Let's begin with the surface the binder covered: a largely helical face of a DUF4911 domain-containing protein from candidate-phyla bacteria, mixing hydrophobic and charged side chains.

The target: MKNPVEPPEDTVALFVEMNEKDVHFLEMIIIAYDGVAHLRRDWFERDGRRFFKILVSPDLVDELRRILDNTKKYIQIGEIRTSL

The starting nanobody: QVQLQESGGGLVQAGDSLRLSCTTSGSIFSRSAFGWFRQAPGEEREFGASITRRGRILYADSVKGRFTISRDNAKNTVYLQMNSLKAEDTAVYYCAALTARRGRGIDPFIYWGQGTQVTVSS

Predicted complex (target, then binder):
Amino acid sequence: MKNPVEPPEDTVALFVEMNEKDVHFLEMIIIAYDGVAHLRRDWFERDGRRFFKILVSPDLVDELRRILDNTKKYIQIGEIRTSL
Amino acid sequence: QVQLQESGGGLVQAGDSLRLSCTTSGSIFSRSAFGWFRQAPGEEREFGASITRRGRILYADSVKGRFTISRDNAKNTVYLQMNSLKAEDTAVYYCAALTARRGRGIDPFIYWGQGTQVTVSS
Repeated sequence: MKNPVEPPEDTVALFVEMNEKDVHFLEMIIIAYDGVAHLRRDWFERDGRRFFKILVSPDLVDELRRILDNTKKYIQIGEIRTSL
Repeated sequence: QVQLQESGGGLVQAGDSLRLSCTTSGSIFSRSAFGWFRQAPGEEREFGASITRRGRILYADSVKGRFTISRDNAKNTVYLQMNSLKAEDTAVYYCAALTARRGRGIDPFIYWGQGTQVTVSS
């Protein structure tokens, strides 16, 4: 094991409305911030809108929200929800 | 002003290999993750591969197994080795640098190169 900090039981899920074509771009951003979160590639549909799940430590939720907000400069990011 | 310099594109035949290079300044390079994207005429820009500052790699399914991204920190250069090229790989290939400044409070900056044409004839 090369990375001892992996506490999956203590994670928060955010569901981010975005286009599937931009998922790799967002994943690149998240990885560049030293893996602040984990983006799931499968999507969920609600009312004709697609949401992608991001898992993040509770301590990093505010940082992730700020990163997502800044990412709107480059890709279309819509609603960010804590539940579907 | 940050500049990314792509090179290595050209006209090749199906089955051939090409290596693309992307260079930038050492200060930008050391702070950046890099990606290769491609765009065929009339299509949206498509992700190909990325590599983080620490060397974590991500590939699009369409190129996995044929393309290899790497970085040489001594030369401030990112490479895309493209093997077993197909006609559908014909596109302008763009290097992108995602630069994070100090700490987590800094906006991501995305810098795009000018692109290099790769044309694969059958």

Every structure and binding effect here was computed, not measured. Numbering runs sequentially along each chain, without an antibody scheme. Mutations always belong to the nanobody, and each candidate was built on and compared with the parent, the best design up to then.

## Candidate 1

In the Leu98→Gln, Arg104→Leu variant, predicted recognition of the target was far poorer. In CDR3, Leu98 had rested on the target's Met28, Ile29 and Ala32, while Arg104 only grazed the surface. No reliable pose emerged, but a polar amide plausibly suited that greasy patch badly.

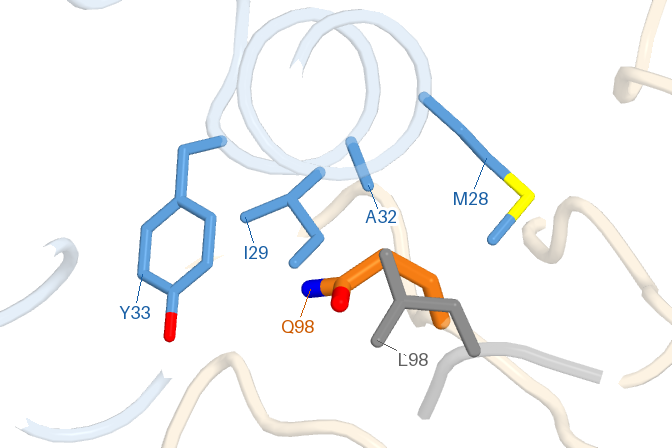
Leu98→Gln by target Met28, Ile29 and Ala32, with the old side chain gray, the new orange and target residues blue. These views use one predicted model apiece and draw its polar contacts as dashes; the text counts only contacts that most of the models share.

## Candidate 2

The Leu98→Tyr, Pro108→Ala variant was predicted to lose much of its affinity, and could not be placed with confidence. Tyrosine may have crowded leucine's site, while alanine offered the target's Tyr33 less surface than the CDR3 proline had.

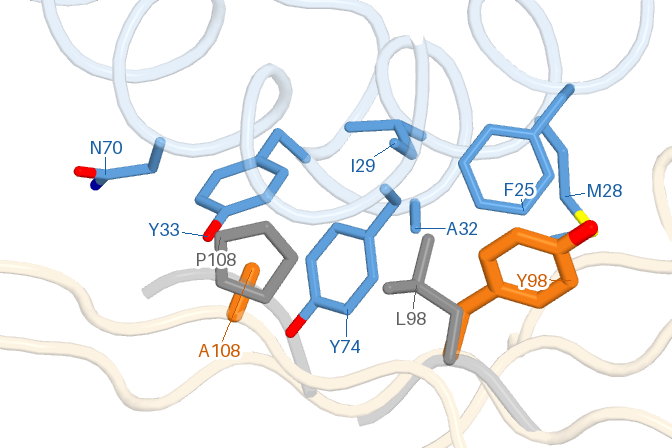
Leu98→Tyr and Pro108→Ala, laid onto the parent's pose, near target Met28, Ile29 and Tyr33.

## Candidate 3

With Gly35→Asp and Asp107→Glu, modelled engagement waned. Gly35, in CDR1, had brushed the target's Met28, and Asp107, in CDR3, had hydrogen-bonded to its Asn70. The pose became uncertain; perhaps charge beside methionine was unwelcome, or the longer glutamate fitted poorly.

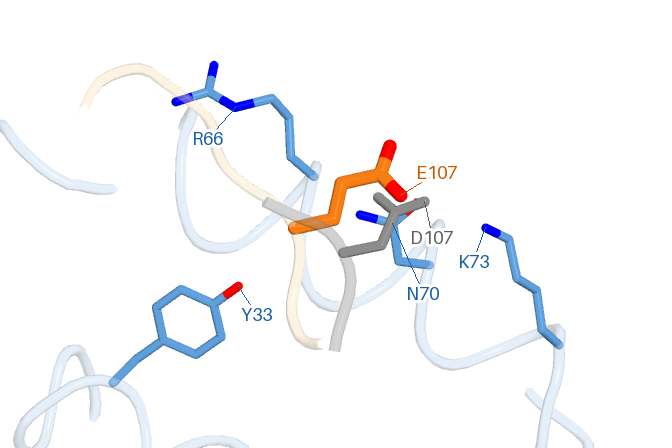
Asp107→Glu near target Arg66, Asn70 and Lys73.

## Candidate 4

Phe34→Leu with Leu98→Arg, against the parent: far weaker, by prediction. Phe34, in CDR1, had scarcely reached the target's Met28, so I'd suspect the charge placed on leucine's hydrophobic patch, though there was no trustworthy pose to check.

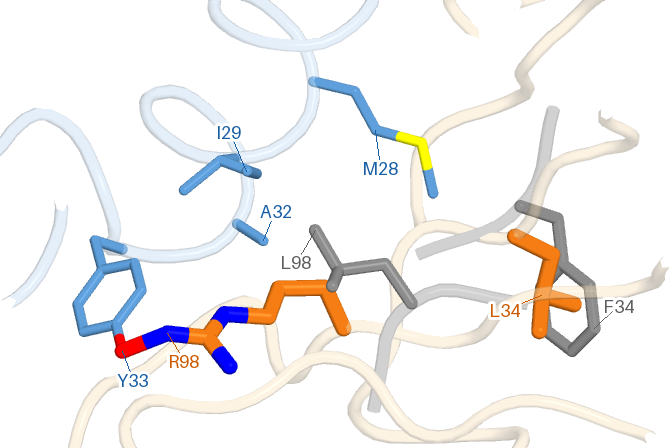
Phe34→Leu and Leu98→Arg near target Met28, Ile29 and Ala32.

## Candidate 5

When Arg53→Val and Leu98→Arg were introduced, the predicted complex was much weaker, with no dependable pose. Valine could not keep the CDR2 arginine's salt bridge to the target's Asp34. Still, two large losses now shared Arg98, which made it the likelier cause.

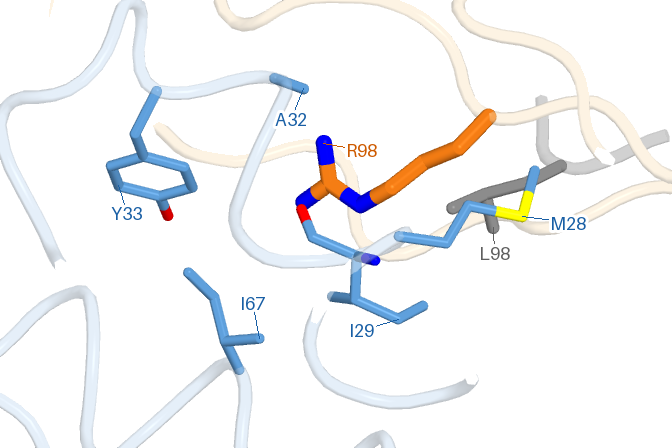
Leu98→Arg near target Met28, Ile29 and Ala32.

## Candidate 6

In the Ala100→Val, Arg104→Pro variant, predicted recognition was better, and this became the parent. Both sat in CDR3. Alanine had touched the target's Tyr33; the larger valine reached Ala32 too. Proline made no lasting contact but may have stiffened the loop, where the binder's Arg102 now hydrogen-bonded to the backbone of target Asp34.

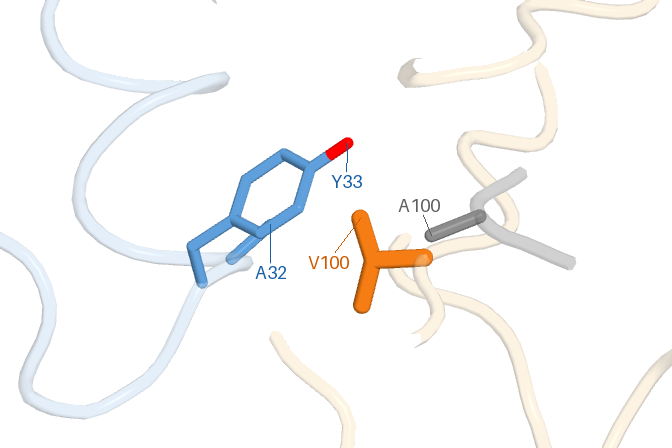
Ala100→Val beside target Ala32 and Tyr33.

## Candidate 7

The Val100→Pro, Pro108→Phe variant was predicted to gain a great deal of affinity, and both mutations were carried forward. Pro100 kept valine's contacts. Pro108 had met only the target's Tyr33 and Asn70; phenylalanine gave up a backbone hydrogen bond to Asn70 but also reached Ile29, Thr71 and Tyr74. That broader burial probably helped, though neither mutation was tested alone.

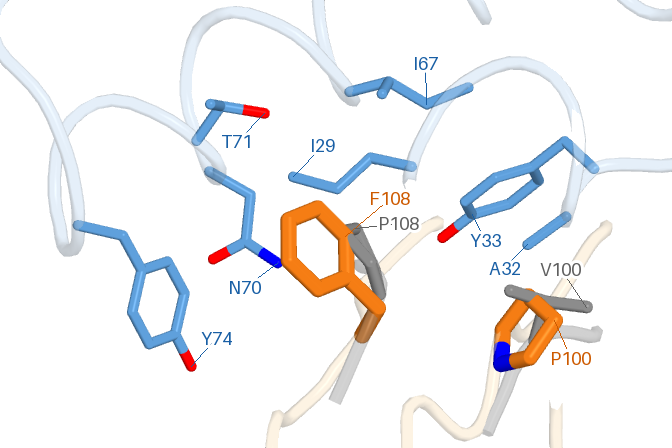
Val100→Pro and Pro108→Phe among target Ile29, Ala32, Tyr33 and Tyr74.

## Candidate 8

With Arg53→Ser and Phe109→Asn, modelled engagement intensified, giving a new parent. Arg53 had by now lost steady contact, and serine made none. In CDR3, Phe109 had merely skimmed the target's Tyr74, whereas asparagine hydrogen-bonded to Lys73, as did the backbone of the binder's Phe108. Those bonds seemingly outweighed a lost salt bridge from the binder's Asp107 to that lysine.

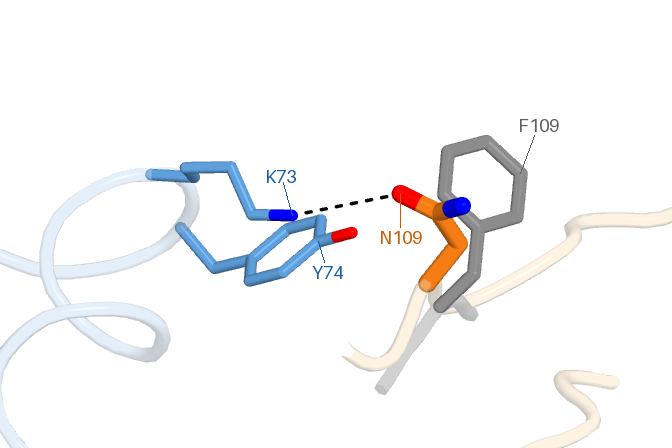
Phe109→Asn beside target Lys73 and Tyr74.

## Candidate 9

Arg54→Ser with Phe108→Pro, against the parent: computed to be weaker. Serine dropped CDR2's salt bridge to the target's Asp34. Proline exchanged the ring's extensive packing for a backbone hydrogen bond to target Asn70. Either loss could account for the decline.

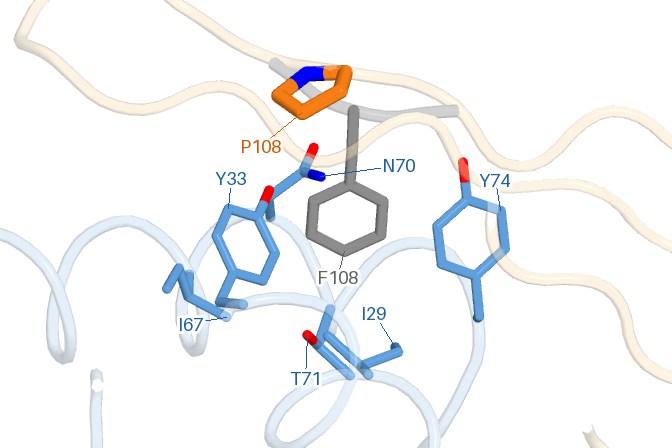
Phe108→Pro among target Ile29, Tyr33, Asn70 and Tyr74.

## Candidate 10

When Leu58→Lys and Ile110→Phe were introduced, the predicted complex was far weaker. Leu58, in CDR2, had lain against the target's Glu27 and Met28; lysine only grazed Ile31. Ile110, in CDR3, had nestled among the target's Phe25, Ile29 and Tyr74, with a backbone hydrogen bond to Tyr74. Phenylalanine kept only Phe25, suggesting a poor fit.

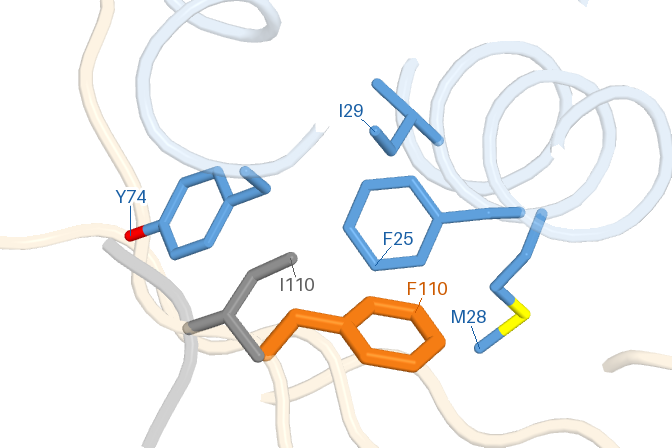
Ile110→Phe near target Phe25, Ile29 and Tyr74.

## Candidate 11

In the Arg101→Gly, Ile110→Tyr variant, predicted recognition was much poorer. Glycine lost Arg101's backbone hydrogen bond to the target's Tyr33 and may have loosened CDR3. Tyrosine kept isoleucine's packing partners and added target Met28, but lost the backbone bond to Tyr74. Hydrophobic contact alone was apparently not enough.

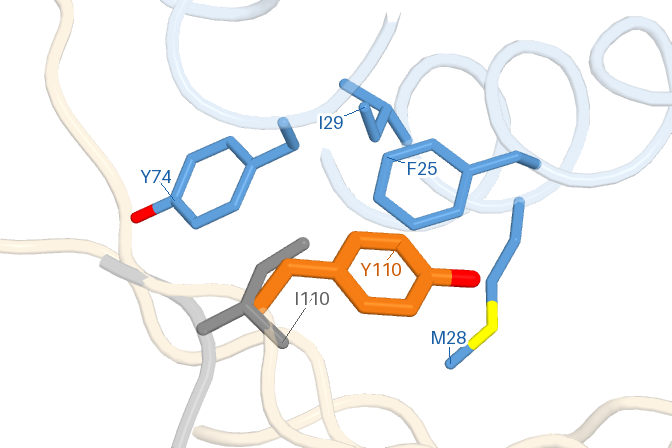
Ile110→Tyr near target Phe25, Met28, Ile29 and Tyr74.

## Candidate 12

The Leu58→Tyr, Ile106→Glu variant was predicted to lose affinity heavily. Tyrosine abandoned the target's Glu27 and Met28 for Ile31. In CDR3, Ile106 had lacked a stable contact; glutamate made backbone hydrogen bonds to the target's Tyr33 and Asn70, but approached Glu63, whose like charge probably repelled it.

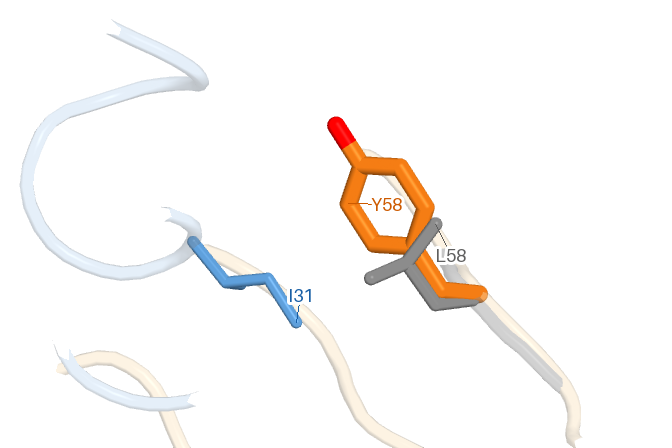
Leu58→Tyr beside target Ile31, with the old binder laid onto the new pose.

## Candidate 13

With Leu58→Ile and Ile110→Gln, modelled engagement waned sharply, leaving no credible pose. Isoleucine's earlier branching may have disturbed the fit against the target's Glu27 and Met28, while glutamine brought polarity to the hydrophobic site by Phe25.

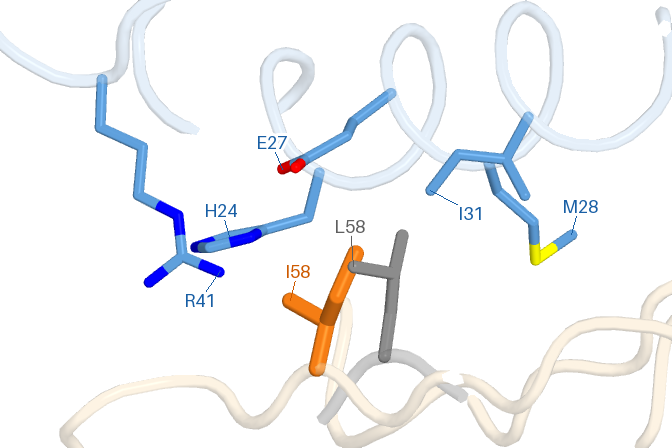
Leu58→Ile near target Glu27, Met28 and Ile31.

## Candidate 14

Pro100→Glu with Asp107→Asn, against the parent: weaker in the prediction. Glutamate kept the target's Ala32 but lost Tyr33, perhaps being too polar for this spot. Asparagine still touched target Asn70, without aspartate's hydrogen bond, and the binder's Asn109 let go of Lys73.

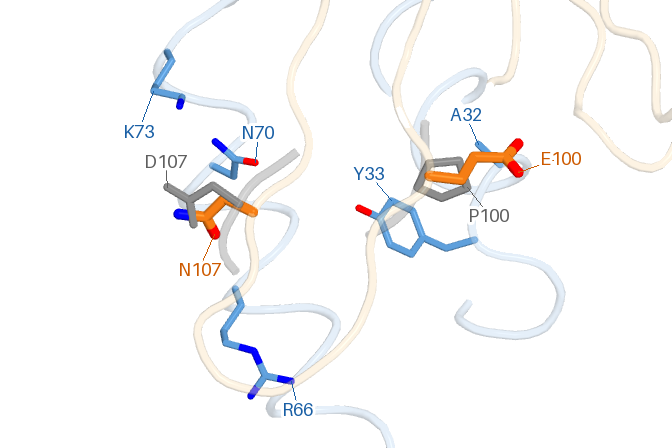
Pro100→Glu and Asp107→Asn near target Ala32, Tyr33 and Asn70.

## Candidate 15

When Arg101→Asn and Phe108→Tyr were introduced, the predicted complex was about as tight, and the parent stayed. Asparagine preserved the hydrogen bond to the target's Tyr33, which needed only backbone. Tyrosine retained most of phenylalanine's packing and hydrogen-bonded to target Thr71, with no evident net benefit.

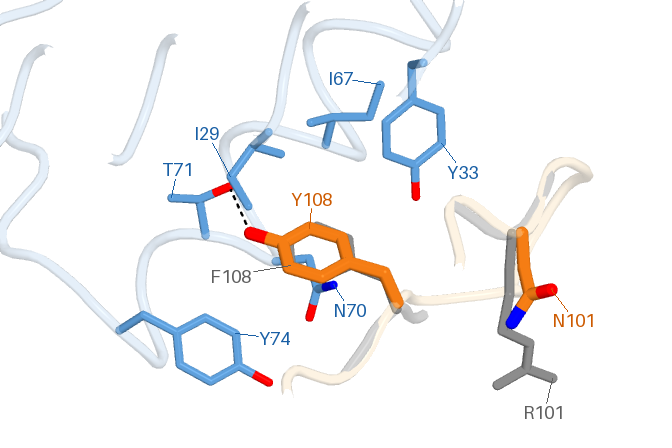
Arg101→Asn and Phe108→Tyr near target Tyr33, Thr71 and Tyr74.

## Candidate 16

In the Arg101→Ser, Phe108→His variant, predicted recognition was poorer. Serine also kept the backbone bond, pointing suspicion at histidine. That smaller, more polar ring hydrogen-bonded to the target's Tyr33 and Asn70 but no longer lay against Ile29, Thr71 or Tyr74.

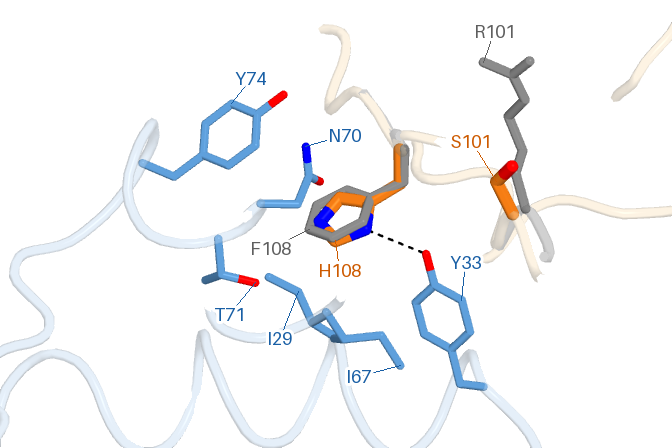
Arg101→Ser and Phe108→His near target Ile29, Tyr33, Asn70 and Tyr74.

## Candidate 17

The Gly35→Pro, Leu98→Ile variant was predicted to lose much of its affinity. Proline gave up glycine's faint touch on the target's Met28, and isoleucine kept Ile29 while trading Ala32 for Met28. These small shifts hardly explain the loss; proline may have distorted the nanobody's backbone.

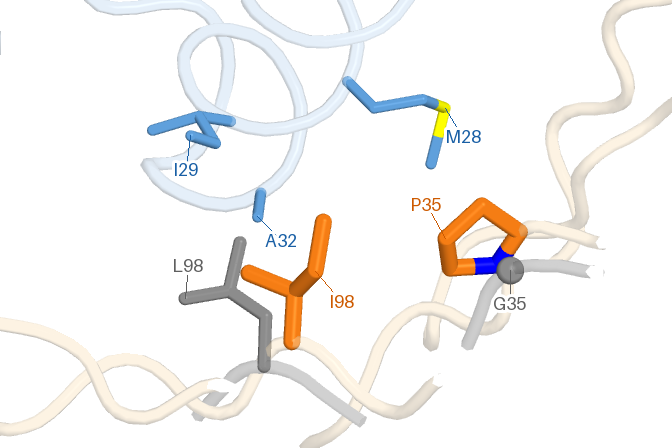
Gly35→Pro and Leu98→Ile near target Met28, Ile29 and Ala32.

## What the target wants

The best design overall was candidate 8, carrying Arg53→Ser, Ala100→Pro, Arg104→Pro, Pro108→Phe and Phe109→Asn. Its modelled interface was confident, and it was predicted to bind far better than the start.

Its sequence: QVQLQESGGGLVQAGDSLRLSCTTSGSIFSRSAFGWFRQAPGEEREFGASITSRGRILYADSVKGRFTISRDNAKNTVYLQMNSLKAEDTAVYYCAALTPRRGPGIDFNIYWGQGTQVTVSS

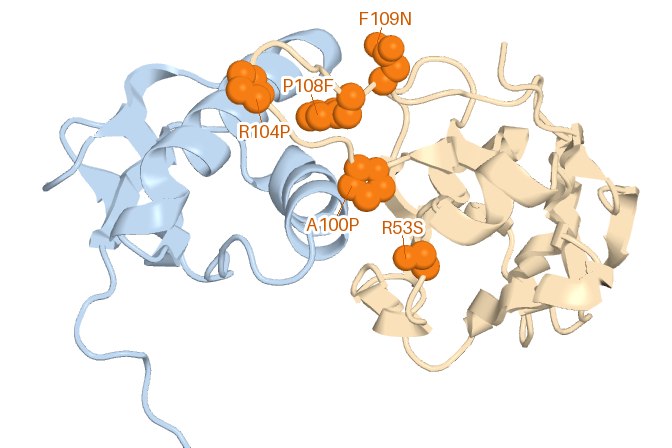
The whole final complex, target pale blue and binder pale orange, with side chains changed from the start as orange spheres.

So what did the predictions favor? Since mutations came in pairs, these are inferences. At the centre, they favored phenylalanine or tyrosine at binder position 108, spanning the target's Ile29, Tyr33 and Tyr74, and a compact nonpolar residue at 100, against Ala32 and Tyr33. They favored keeping the binder's Leu58, Leu98 and Ile110 on the helix running from target Phe25 to Ala32, which the framework's Phe37, Phe47 and Trp112 also covered.

Around that core, they favored polar pairings: binder Asp107 with target Asn70, Asn109 with Lys73, Arg54 with Asp34, and Arg102 with Glu63. Position 101 tolerated asparagine, with its backbone bond intact.

They argued against charged or polar replacements at binder positions 58, 98 and 110, and even aromatic or isomeric swaps there fared badly. Also worth avoiding were proline or histidine at 108, replacing the binder's Gly35, and an acid beside the target's Glu63.